The target was an Immunity 22 family protein from Streptococcus, possibly a single domain of it: METENTVSIWVGNFASREELDTYIDLRYDDDGEIVSSKFYDAFQIDIDDIDEYLIEKEYLDSRFLNVYDHLIGASYADVVMDNLKKIEDDLAIPESNAIILLYNYKYCGQVKEQPNIKFIATVNYR

The starting design was a minibinder of 69 residues: DEEEEEELLEIAMDLWKYFRELLVYLRQARLASEGADEEDESEYEERLEEAKEVSDFVFDLIIELRARR

The site combined strand residues of the target, including E56, E58 and Y103, with loops bearing Y53, L54, S75, Y76, Y125 and R126, and a helical stretch around G73 and D78. The binder's first helix brought W16 and R20 to the target's E56, while its second lay along the tyrosine-rich loops. All structures and changes in binding here were predicted by computer, and none was measured. Each variant was compared with the parent sequence, meaning the best design up to that point.

The first swap was D to E at position 60, in the second helix, and computed binding held steady. The aspartate had formed a hydrogen bond with the target's Y76 and a salt bridge with its R126. Glutamate kept both, suggesting that there was room for a longer acid.

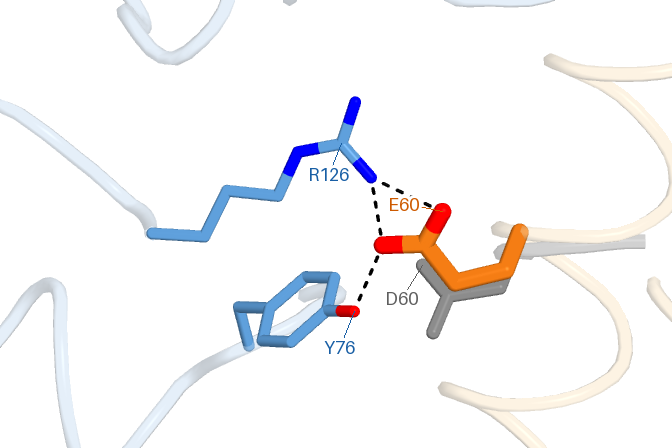
D to E at binder position 60 beside the target's Y76 and R126, with the old side chain gray, the new one orange and target residues blue. Each close-up shows one of several predicted models, with close polar atoms joined by dashes; some don't hold up in repeat predictions, and the text doesn't count them.

With Q to I at position 28, in the first helix, computed binding stayed about level. Glutamine had grazed the target's L60, and isoleucine grazed its F64 instead. The binder's R20 lost its salt bridge to the target's E56, at no evident cost.

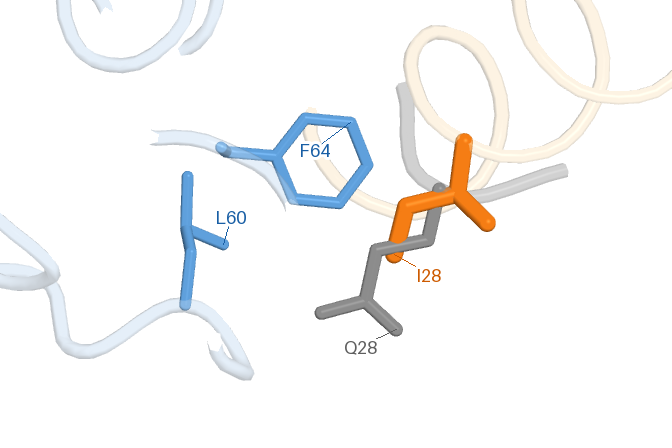
Q to I at position 28, with the target's L60 and F64.

D to E at position 14, on the same helix, also left computed binding essentially unchanged. Neither acid made lasting contact with the target, so the starting design remained the parent sequence.

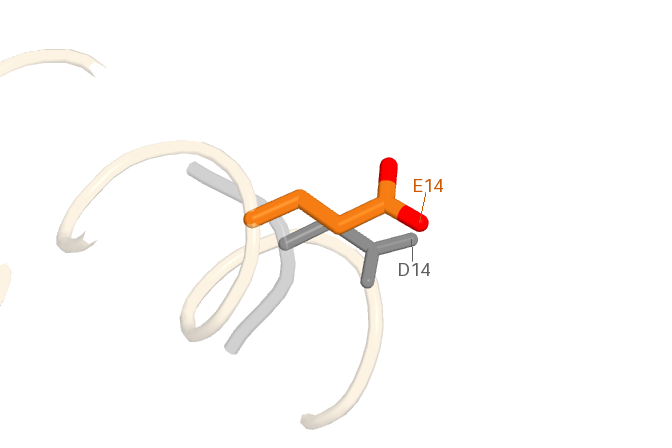
D to E at position 14, with no target residue near enough to draw.

F to E at position 59, in the second helix, sent computed binding sharply down. Phenylalanine had nestled among the target's L54, S75, Y76, Y103 and Y125, and the variant could no longer be placed reliably on the target. Burying a charge in that largely aromatic pocket was probably too costly.

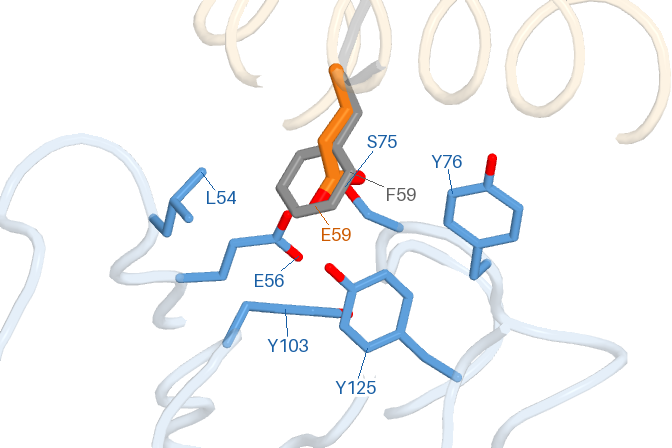
F to E at position 59, laid onto the earlier design's pose, with the target's L54, E56, S75, Y76, Y103 and Y125.

A turn further along, I to V at position 62 brought computed binding down. Isoleucine had brushed the target's Y53 and L54, whereas valine, one carbon smaller, reached only L54. Even that light nonpolar contact may have been useful.

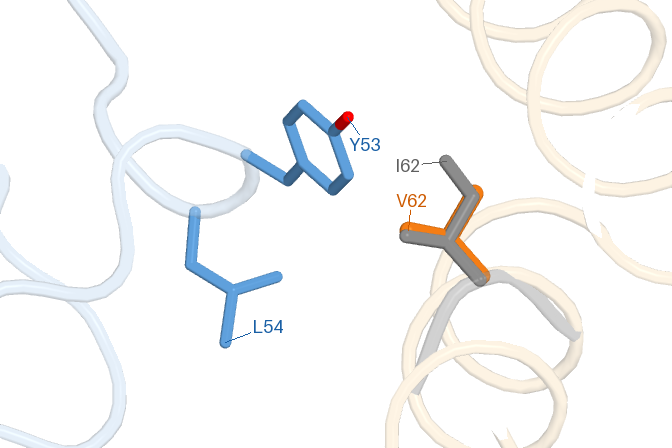
I to V at position 62, with the target's Y53 and L54.

Computed binding went up with R to V at position 66, near the end of the second helix. Arginine had rested against the target's D51 and Y53 and formed a salt bridge with D51. Valine gave up the bridge but still touched both. Meanwhile, the binder's I63 gained contact with the target's Y125, and its R69 formed a hydrogen bond to Y53. A compact side chain may have let this end settle more closely. This variant became the parent sequence.

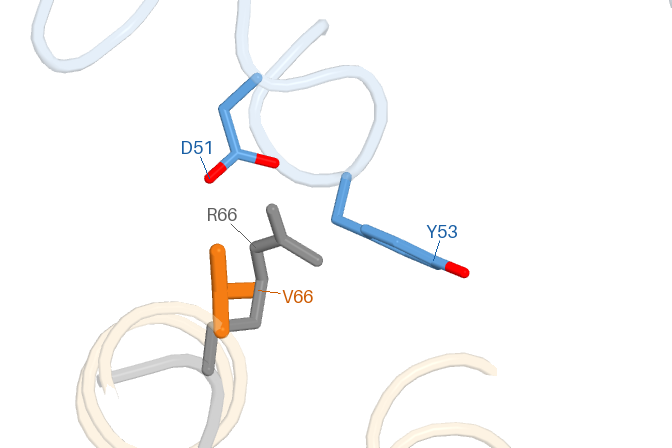
R to V at position 66, with the target's D51 and Y53.

On that background, D to E at position 60 again made little difference to computed binding. Glutamate lay less closely against the target's Y76 than aspartate had, but preserved the hydrogen bond to it and the salt bridge to R126.

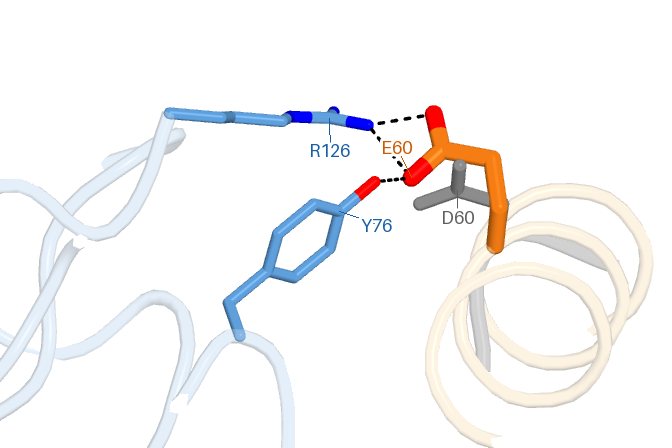
D to E at position 60 in the V66 background, with the target's Y76 and R126.

When K to F at position 52 was tried, in the second helix, computed binding went down. Lysine had paired with the target's D78, while phenylalanine leaned on the neighboring A77. The binder's L23 also lost touch with the target's G73. An unfavorable approach between the binder's E49 and the target's D78 disappeared, but that apparently did not repay the lost contacts.

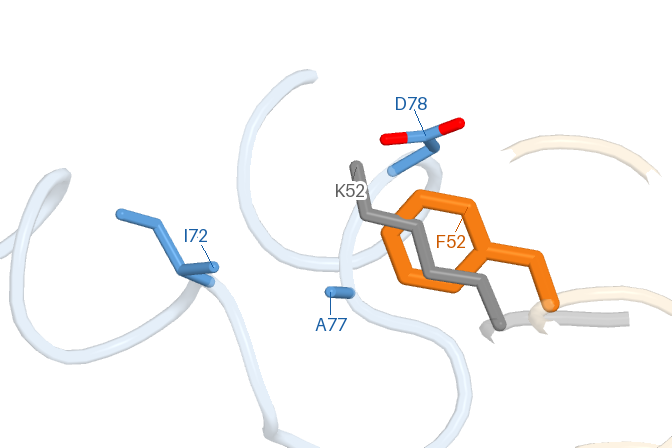
K to F at position 52, with the target's I72, A77 and D78.

I to V at position 62, now alongside V66, took computed binding down once more. This time both side chains skimmed the target's Y53 and L54, so the contacts did not explain the drop.

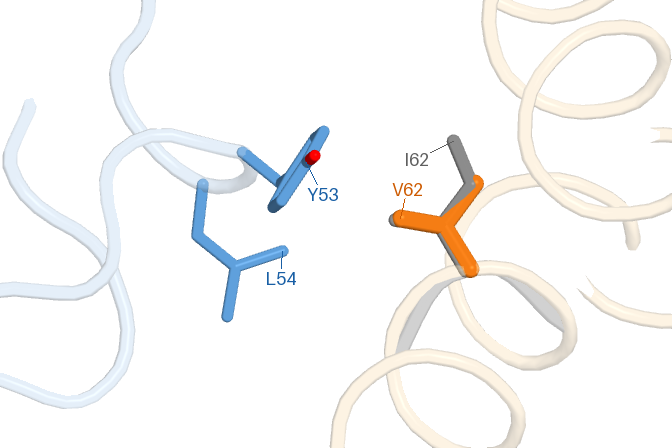
I to V at position 62 in the V66 background, with the target's Y53 and L54.

Back on the first helix, V to I at position 24 left computed binding about where it was. Either residue only just reached the target's E58, an acid with little to offer an extra nonpolar carbon.

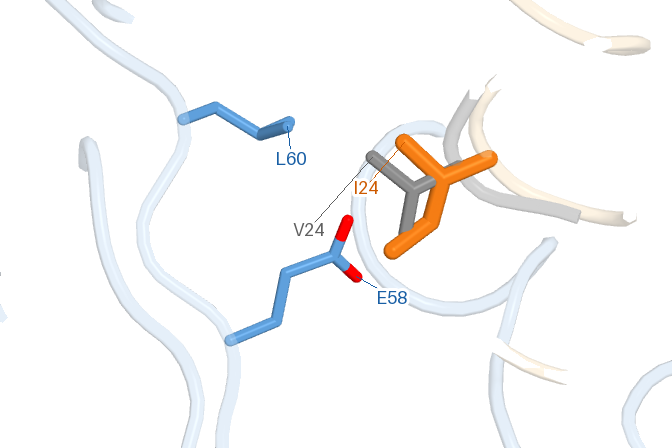
V to I at position 24, with the target's E58 and L60.

With F to Y at position 59, computed binding went down. Tyrosine retained phenylalanine's contacts with the target's L54, S75, Y76 and Y103, but lost Y125. The binder's I63 shifted from the target's L54 to Y76, its R69 lost the hydrogen bond to Y53, and its L48 met I72. Like the glutamate result, this suggested a pocket ill suited to polar groups.

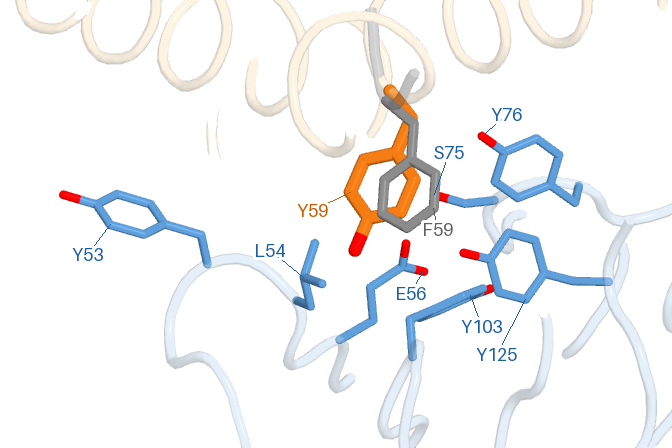
F to Y at position 59, with the target's Y53, L54, E56, S75, Y76, Y103 and Y125.

Pairing V to I at position 24 with R to M at position 69 produced no clear change in computed binding. Isoleucine now pressed against the target's E58, which valine had merely grazed. In the binder's terminal loop, methionine gave up arginine's hydrogen bond and packing with the target's Y53. These changes may have been minor, or may have canceled out.

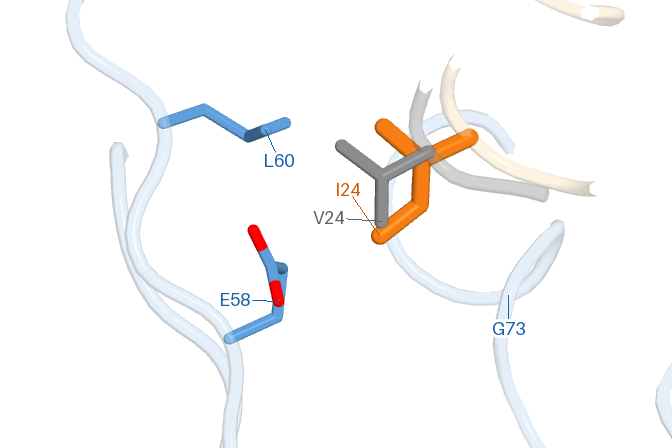
V to I at position 24, with the target's E58, L60 and G73.

Computed binding was similarly unmoved by R to K at position 20 together with V to Y at position 24. Lysine kept arginine's hydrogen bond to the backbone of the target's G73, traded a salt bridge with E58 for one with E56, and bonded to S75 as the binder's W16 let go of it. The larger tyrosine spread over the target's E58 and L60. Either basic residue seemed able to serve this acidic strand.

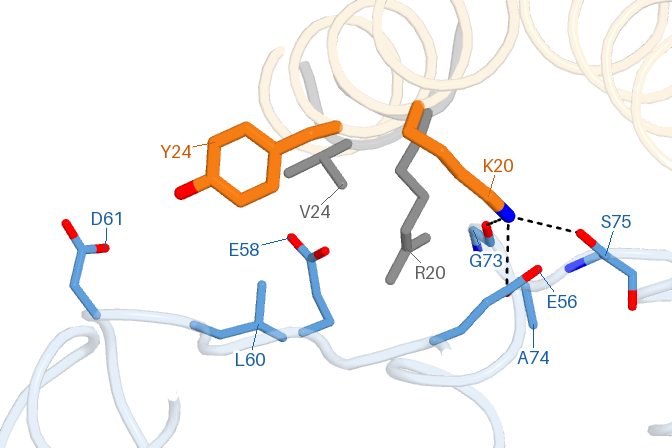
R to K at position 20 and V to Y at position 24, with the target's E56, E58, L60, D61, G73, A74 and S75.

W to K at position 16, combined with L to H at position 23, also kept computed binding level. Lysine replaced tryptophan's packing against the target's E56 with a salt bridge and retained the hydrogen bond to S75. Histidine touched the target's G73, as leucine had, and added I72. Elsewhere, the binder's I62 drew closer to the target's Y53, and its R20 released the G73 backbone. The new charge pair may have compensated for the missing ring.

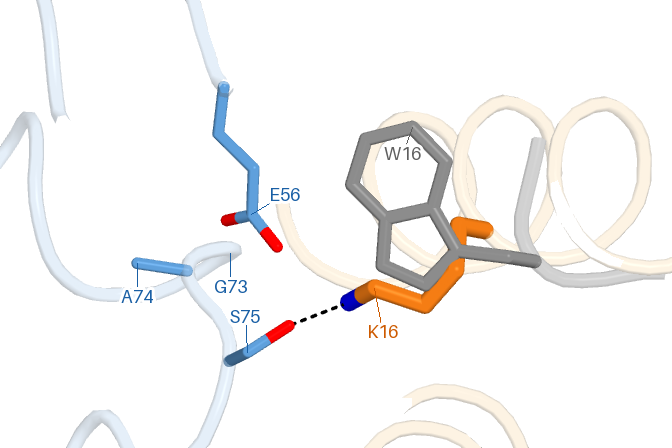
W to K at position 16, with the target's E56, G73, A74 and S75.

Earlier in the first helix, L to Y at position 9 moved computed binding down. Leucine had sat against the target's Y53, but tyrosine found no stable contact. Its larger, stiffer side chain probably could not fit the same spot.

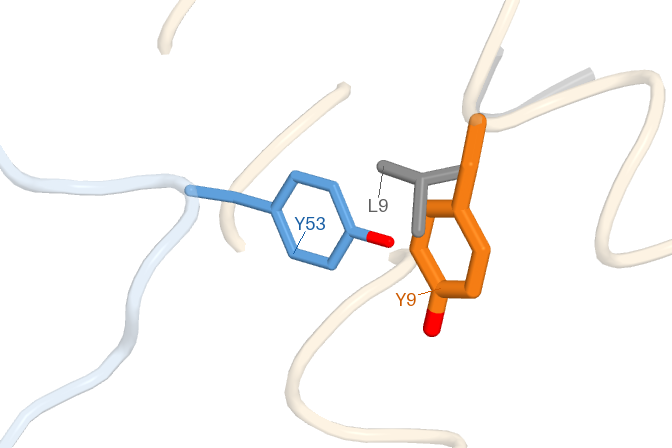
L to Y at position 9, with the target's Y53.

L to I at position 9 with D to A at position 56 drove computed binding far down, leaving no dependable model of the complex. Leucine had touched the target's Y53, and aspartate had lain against its Y76, hydrogen bonded to the backbone. Alanine's side chain could not make that bond, and isoleucine's branching may have fitted poorly, but the two effects could not be separated. The parent sequence still carried only the V66 swap.

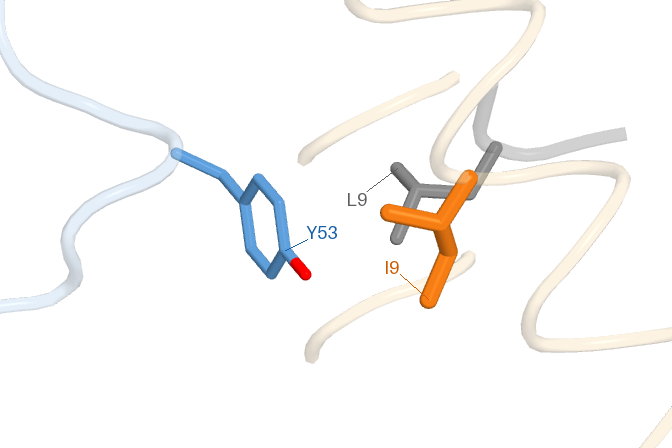
L to I at position 9, with the target's Y53.

With S to K at position 55 and F to L at position 59, both in the second helix, computed binding went up substantially. Serine had made no lasting contact. Lysine formed a salt bridge with the target's E56, a hydrogen bond to the G73 backbone, and both packing and a backbone hydrogen bond with S75. Leucine kept phenylalanine's contacts with the target's S75, Y76, Y103 and Y125 but gave up L54.

The binder's W16 now reached the target's L54, I55 and Y103, perhaps using room freed by the smaller leucine. Its R20 lost the bond to the target's G73, and its I63 left Y125. Neither swap was tested alone, so the gain belonged to the pair, and both entered the parent sequence.

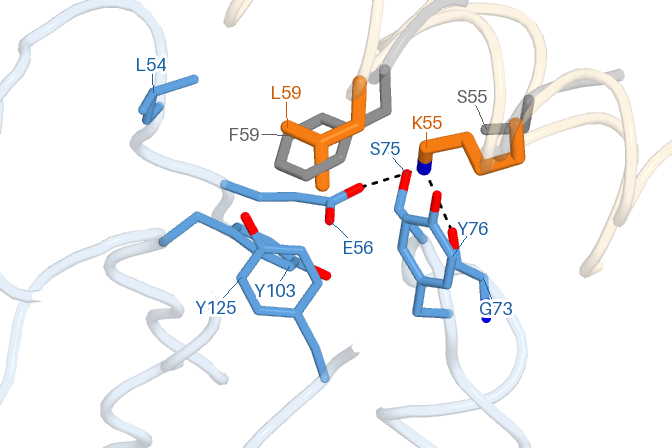
S to K at position 55 and F to L at position 59, with the target's L54, E56, G73, S75, Y76, Y103 and Y125.

W to Y at position 16 then sent computed binding steeply down. Tryptophan had spanned the target's L54, I55, E56 and Y103 and hydrogen bonded to S75. Tyrosine held only E56, through packing and a hydrogen bond. The binder's K55 lost its backbone bonds with the target's G73 and S75, though it made another to S75, and its R20 released the H70 backbone. Lysine had been tolerated at position 16 in the earlier pair, so the broad indole ring may have mattered most once K55 and L59 were present.

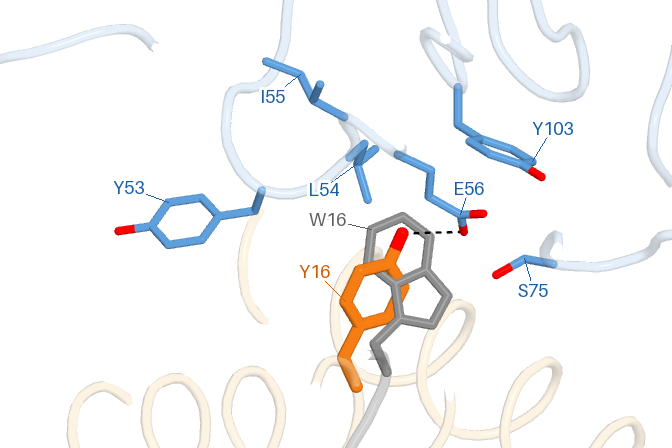
W to Y at position 16, with the target's Y53, L54, I55, E56, S75 and Y103.

The best design overall carried S to K at position 55, F to L at position 59 and R to V at position 66. Its interface was confidently predicted, and its computed binding was far above that of the start: DEEEEEELLEIAMDLWKYFRELLVYLRQARLASEGADEEDESEYEERLEEAKEVKDFVLDLIIELVARR

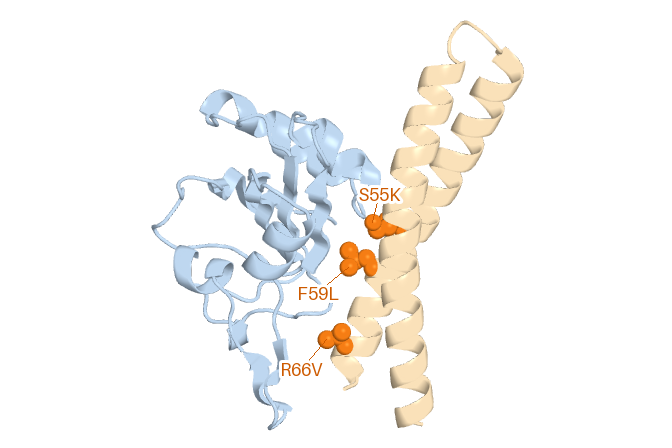
The final complex, with the target pale blue, the binder pale orange and side chains that differ from the start as orange spheres.

For this target, the predictions favored a nonpolar residue at binder position 59, in the pocket formed by the target's Y76, Y103 and Y125. The best arrangement put leucine there, with lysine at 55 reaching the target's E56, G73 and S75, and tryptophan at 16 covering the neighboring strand. Around the target's Y53 and L54, they favored leucine at 9, isoleucine at 62 and a compact valine at 66.

The polar contacts of the best model matched the target's charges: a basic residue at binder position 20 for E56 and E58, lysine at 52 for D78, and either acid at 60 for Y76 and R126. Aspartate at 56 looked worth keeping for its bond to the target's Y76 backbone, although it was never changed alone. Binder positions 14, 24 and 28 tolerated the swaps tried. The predictions argued against a charge or hydroxyl at 59, an aromatic ring at 9 or 52, a shorter side chain at 62, and tyrosine at 16 alongside K55 and L59.